Substitutions in a nanobody designed against a Solimonas protein

The target was the regulator of ribonuclease activity B domain-containing protein from Solimonas.

Target sequence, possibly a single domain: MSEEATLEGEHREREQNRLAVEALEDNGDDLATPREIDHFIYFDDLDGLTRFEQQVQGLGFRLRHHVETEQGRPGLQVYRIDIPSLERIDEVTLPLYRAALACGGQYDGWESQVVE

Starting nanobody, numbered sequentially and not by an antibody scheme: QVQLQESGGGLVQPGGSLTLSCAASGYSVSSYNFGWFRQAPGKENEGVAAIRGNTGLITYADSVKGRFTISRDNAKDTVYLRMNSLKPEDTAIYYCASQDSKVVFLGLYDYWGQGTQVTVSS

Modelled complex:
């Protein structure tokens, strides 16, 4: 992955985080209450999945489920308690985005329930 | 404009099977995330299964994993929920919902169908 492609990918992730945070706020989220945030990643193979899981465990993420794409590609749903504010969310997701790339995977996004 | 129409609900005995369909019009199903949700009387909406648009990543609620299967047919712009080994606690109105694939949140789907009733009773 070239440095230019990585920088473009991170910019895209930041844009998606802004949209996601705006959607939470529009639905009444205070953006200040810690909650479990789930993250989804898929991989080219199980070796990459295993490396990613070990790496993000050191950052405090825990496994919720092994998942798959429709085509049978292996994936993970991991979670951690975080605050999904504009000033914090990029610090949560960008390390996962980078770890996914380094492990032959793709970061697919995050989910949070609305916390009022 | 996106429109979603569920079908396939009904009355079924415990242990039985149903397949729900969600016909999407106004866009390609491969460009949006789709989820199946359910609401039992007096309970909150609960996510059941989801398939993410471009990646096809599939997730299930723990309560249905191994029994329910989400799938889609991109040529027909239809999303399915095949439900096996049905239990009385699966009784609910089932909703199909969609959201732009760039934003994925549990329960924050932009477009919703009208729902189809599934009743599991002997």

All structures and outcomes described here were computed, and none was measured in the laboratory.

Step 1 combined I58V in CDR2 with V104A and L108N in CDR3. Binder I58 shared a backbone hydrogen bond with target E68 and rested against E70, V104 touched target E111, and L108 lay against target N27 and V114. The variant scored below the parent sequence. V58 kept the backbone bond without reaching E70, A104 met target W110 instead of E111, and N108 only grazed V114. Reduced side-chain packing may have outweighed a new backbone bond between binder L106 and target S112.

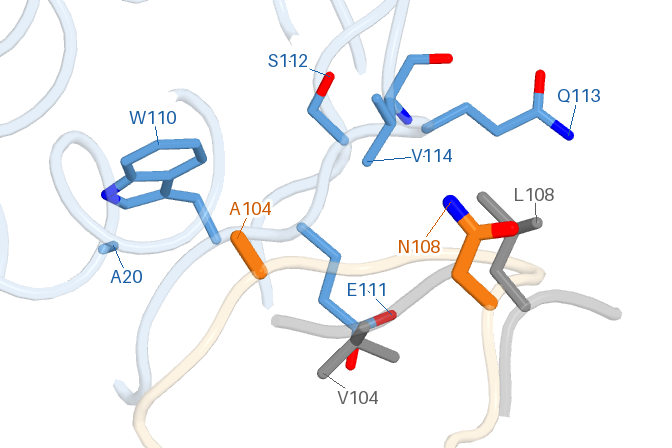
V104A and L108N near target W110, E111 and V114, with the old binder overlaid on the new pose, old side chains in gray, new ones in orange and target residues in blue. Only one of the repeated predictions is pictured each time, with dashes for its possible hydrogen bonds; some don't hold up in repeat predictions, and the text doesn't count them.

Step 2 introduced R52S, G56S and L57I into the unchanged parent sequence. Binder R52 formed salt bridges with target D108 and E111, G56 made a backbone hydrogen bond with target E70, and L57 covered target F40, V67 and T69. The calculation strongly disfavored this set. No reliable complex emerged, possibly in part because serine offers neither the charge nor the reach to pair with the two carboxylates.

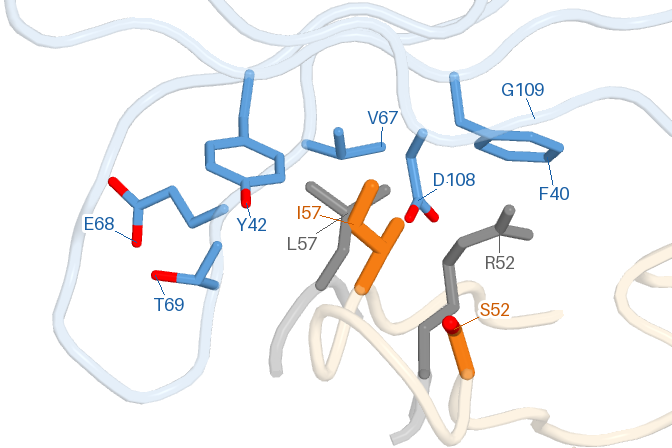
L57I and R52S near target F40, V67, T69 and D108.

Step 3 joined I58V, beside target E68 and E70, to F105Y and L106F. Binder F105 sat against target W110 and the helical residues A20, A23 and L24, while L106 touched target E111. The predicted effect was negative. Y105 exchanged A20 and W110 for target S112, F106 stayed on E111, and V58 again lost E70. Either the shorter valine or a hydroxyl on a largely nonpolar patch could have been responsible.

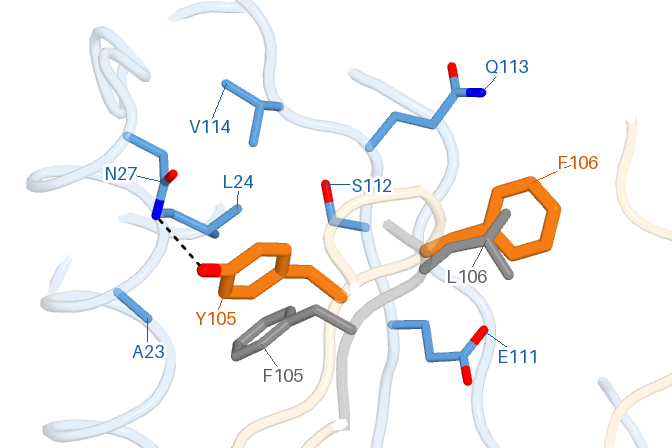
F105Y and L106F near target A23, L24, E111 and S112.

In step 4, G56T and L57I altered the glycine bonded to target E70 and the leucine lying over target F40, V67 and T69. This design was predicted to bind much worse, and its placement was uncertain. Both new residues branch at the beta carbon, which may have hindered the pairing of the binder and target backbones.

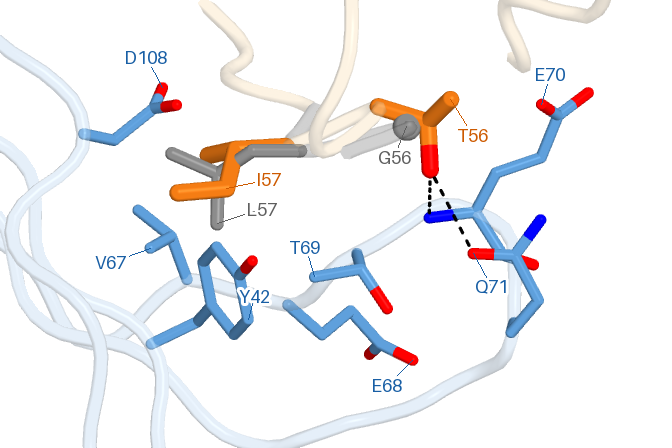
L57I and G56T near target V67, T69 and E70.

Step 5 made R52V and L57F, replacing the arginine paired with target D108 and E111 and the leucine on target F40, V67 and T69. It scored far below the parent sequence and gave no dependable binding geometry. Valine cannot form salt bridges, and a rigid phenyl ring may have fitted the target strands less well than leucine.

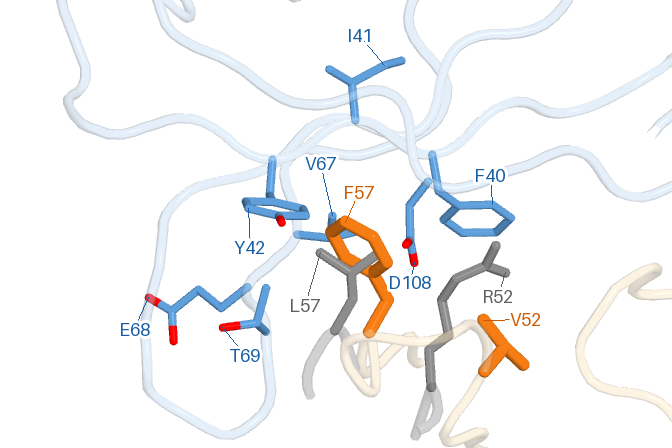
L57F and R52V near target F40, V67 and D108.

Step 6 comprised G56H, I58N and L108M. Binder G56 and I58 bonded to the backbone of target E70 and E68, respectively, and L108 touched target N27 and V114. The combination was computed to be highly unfavorable. Yet both backbone bonds survived, H56 added a hydrogen bond to E70, and M108 kept the leucine's partners. Packing was lost between N58 and E70 and between binder R52 and target D108, but the contacts did not readily explain so large a penalty.

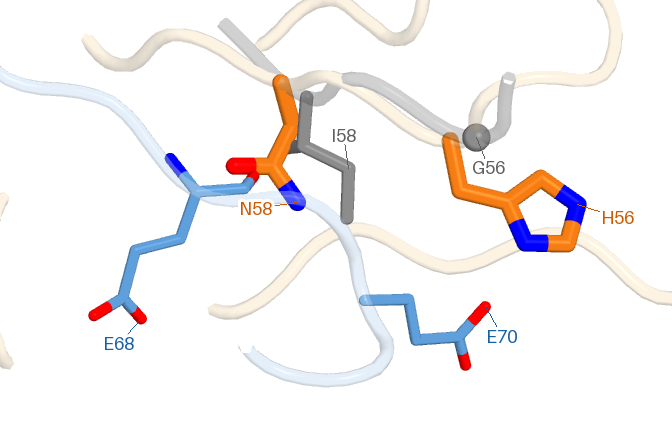
G56H and I58N beside target E68 and E70.

In step 7, I51Y and I58V replaced two isoleucines that leaned on target E70, and L106F changed a neighbor of target E111. The predicted effect was strongly negative, with no well-defined complex. The latter two substitutions had been compatible with a defined complex in step 3, so the bulky tyrosine was the likeliest cause, although it was not tested alone.

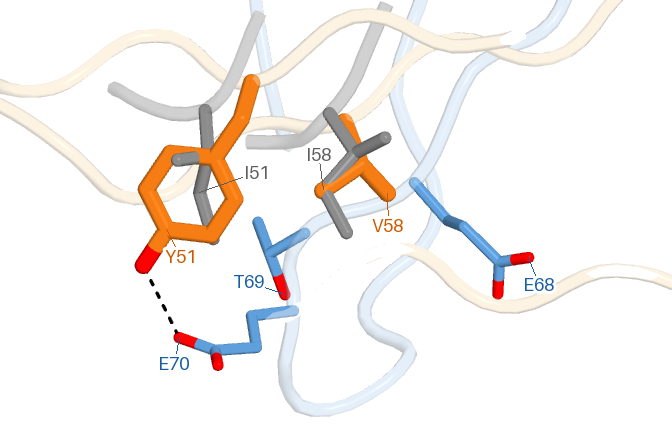
I58V and I51Y near target E68, T69 and E70.

Step 8 applied G56P next to target E70, L57K over target F40, V67 and T69, and F105V against the target helix and W110. The variant scored far below the parent sequence and could not be positioned with confidence. Proline restricts the backbone and lacks an amide hydrogen, while lysine brings charge to a mostly nonpolar surface, and either could have disrupted the CDR2 contacts.

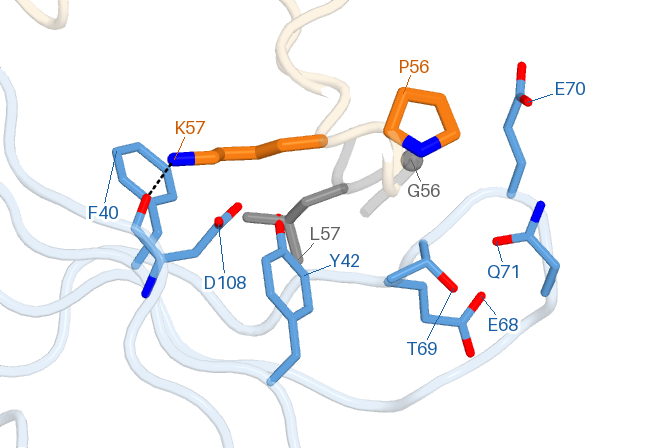
L57K and G56P near target F40, T69 and E70.

Step 9 carried R52M, F105V and L108A. The original residues engaged, in turn, target D108 and E111, the target helix and W110, and target N27 and V114. Much worse binding was predicted, and the structure was too uncertain to assign contacts. Removing a positive charge while shrinking two hydrophobic side chains plausibly weakened the hold of both loops.

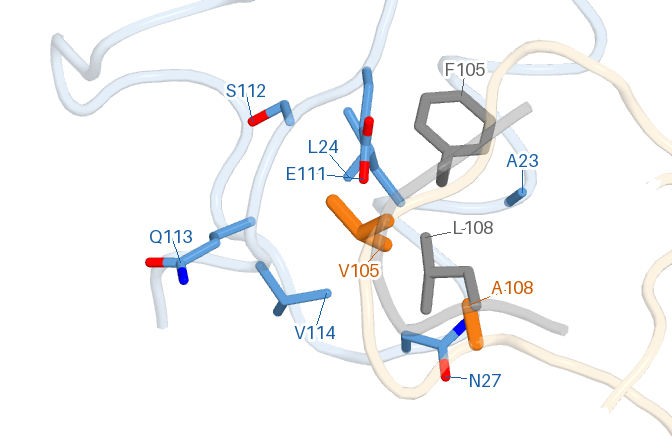
F105V and L108A near target A23, L24, N27 and V114.

Step 10 combined R52I, L57W and L106W, affecting the salt bridges to target D108 and E111, the packing around target F40, and a further contact with E111. The calculation heavily disfavored the result and settled on no clear arrangement. The charge at binder position 52 was again absent, and two large indole rings may have added crowding.

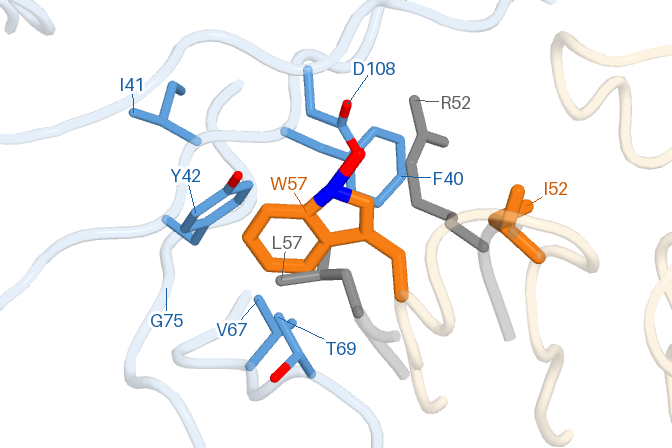
L57W and R52I near target F40, V67, T69 and D108.

In step 11, G56Y and V104M changed residues that contacted target E70 and E111, respectively. The pair was computed to be very unfavorable, leaving no trustworthy model of the interface. Every replacement of G56 had accompanied a large decline, suggesting a need for glycine's backbone flexibility, although other substitutions were always present.

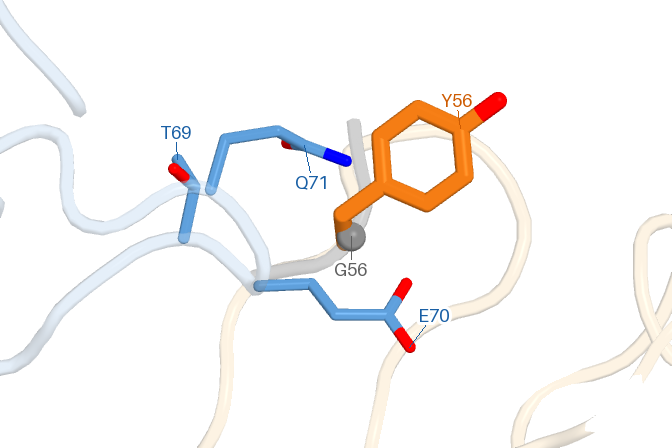
G56Y near target T69, E70 and Q71.

Step 12 made I51M and I58V, both at residues touching target E70, together with L108A, at the leucine on target N27 and V114. The design scored far below the parent sequence. Its orientation on the target was unresolved, perhaps because packing was disturbed at two separate parts of the site.

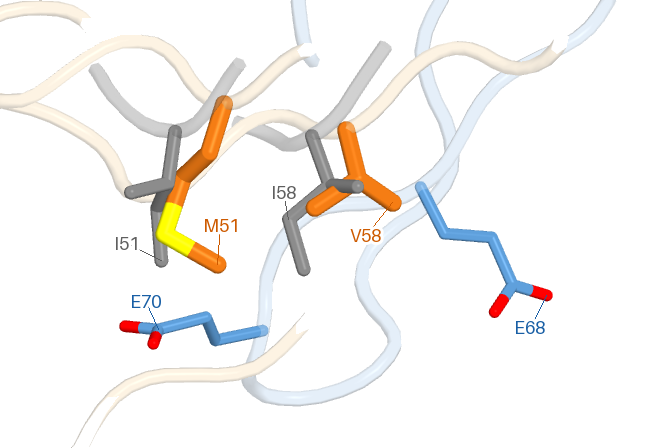
I58V and I51M beside target E68 and E70.

Step 13 paired T55V with F105A. Binder T55 touched target Y42 and hydrogen-bonded to D108, while F105 contacted target A20, A23, L24 and W110. The calculation favored this variant, which became the parent sequence. V55 lay against target Y42 and T69, A105 retained only L24, and binder V103 reached A23. Hydrogen bonds from the binder framework to target H65 disappeared. Valine may have suited the aromatic Y42, or alanine may have let CDR3 settle differently, but the two effects were not separated.

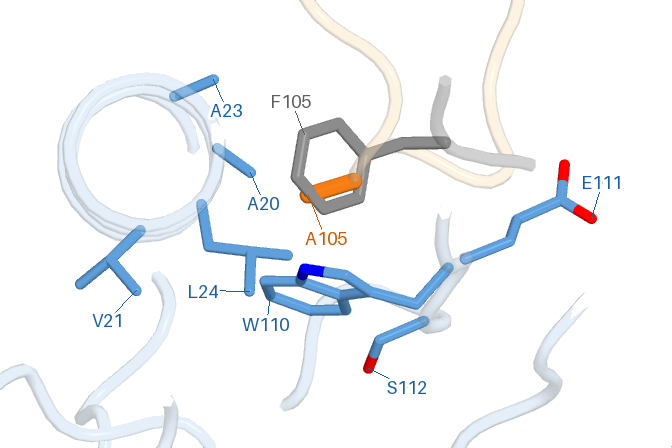
F105A near target A20, A23, L24 and W110.

Step 14 introduced N54G and G107N, at binder positions with no persistent target contact. The predicted effect was positive, and both were carried forward. N107 now rested on target Q113, whereas G54 still had no regular partner. The added contact may have helped, as might greater flexibility in CDR2, even though binder L57 lost target V67 and binder V103 lost target A23.

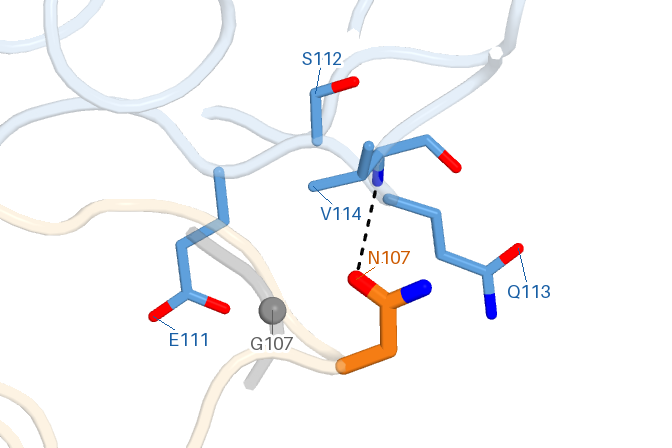
G107N near target S112, Q113 and V114.

Step 15 combined V104L, N107H and L108R. In the parent sequence, V104 only brushed target W110, E111 and S112, N107 touched target Q113, and L108 lay on target N27 and V114. The variant was predicted to bind better and became the new parent sequence. H107 hydrogen-bonded to E111 and paired with the S112 backbone, R108 hydrogen-bonded to N27, and binder N33 gained a bond to E111, while L104 remained peripheral. These hydrogen-bond donors probably suited the polar, acidic surface, although no single substitution could be credited.

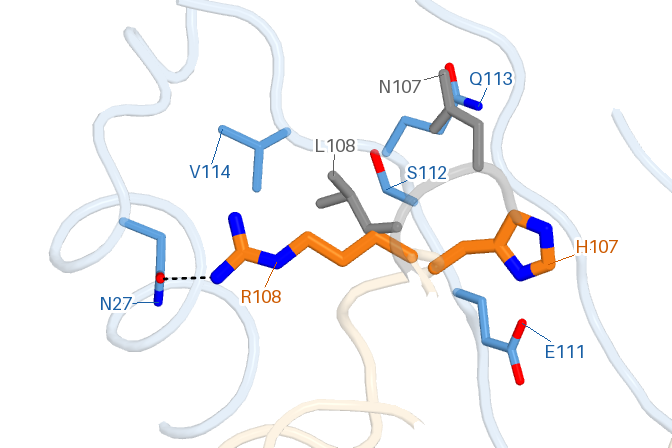
N107H and L108R near target N27, E111 and S112, with the old binder overlaid on the new pose.

Step 16 made L104N and L106I. Binder L104 scarcely reached target E111, and L106 by then lay against target L24 and N27. The computed effect was essentially neutral, so the parent sequence was retained. N104 stayed at the margin, and I106 kept both helix contacts while adding target A23, consistent with a conservative exchange that preserved hydrophobic packing.

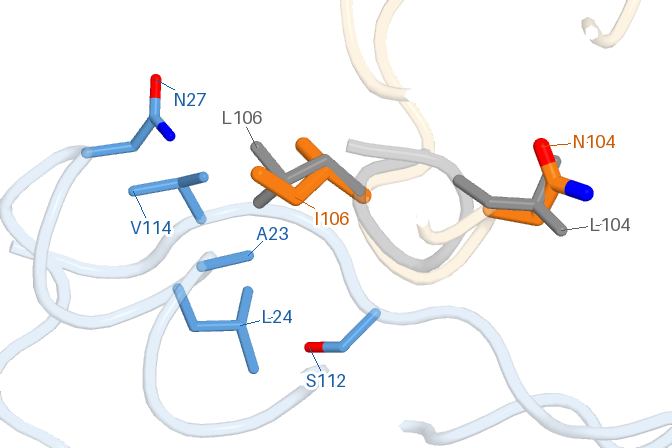
L106I and L104N near target A23, L24 and N27.

In step 17, H107N and R108Y replaced the histidine bonded to target E111 and S112 and the arginine bonded to target N27. The pair was disfavored by the calculation and was not kept. N107 preserved the S112 backbone bond and touched target Q113 but lacked the bond to E111, while Y108 still bonded to N27. The missing E111 bond or the loss of positive charge may have accounted for the decline.

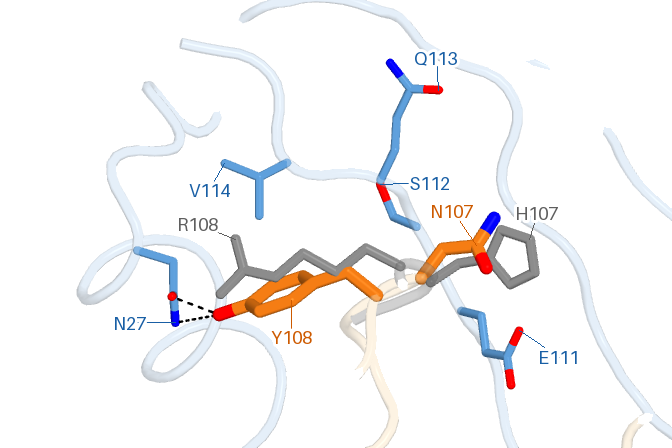
H107N and R108Y near target N27, E111, S112 and Q113.

The best design was that of step 15, which carried N54G, T55V, V104L, F105A, G107H and L108R. It was predicted to bind far better than the starting nanobody, and its interface was modelled with confidence.

Final sequence: QVQLQESGGGLVQPGGSLTLSCAASGYSVSSYNFGWFRQAPGKENEGVAAIRGGVGLITYADSVKGRFTISRDNAKDTVYLRMNSLKPEDTAIYYCASQDSKVLALHRYDYWGQGTQVTVSS

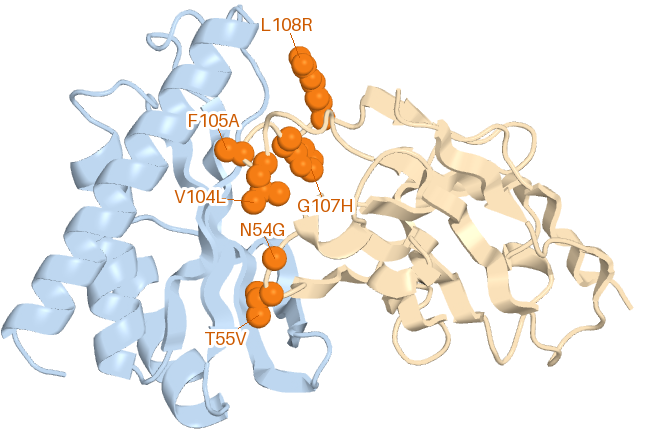
The final complex, with the target in pale blue, the binder in pale orange and side chains that differ from the start as orange spheres.

Overall, the predictions favored a binder whose CDR2 paired with the target backbone at E68 and met the nearby acids with arginines: R52 for target D108 and E111, and framework R72 for target E70. Aliphatic side chains supplied the surrounding packing, with I51 and I58 on E70, V55 on target Y42, and L57 across target F40, Y42, V67 and T69. In CDR3, the favored design had a small residue at 105, leucine at 106 against the target helix (isoleucine appeared comparable), histidine at 107 for target E111, and arginine at 108 for target N27. The backbones of A105 and H107 bonded to target S112, while position 104 made little contact. The changes to avoid, by these calculations, were removal of the R52 charge, addition of a side chain at G56, and replacement of I51, L57 or I58, though each preference was inferred from substitutions made in combination.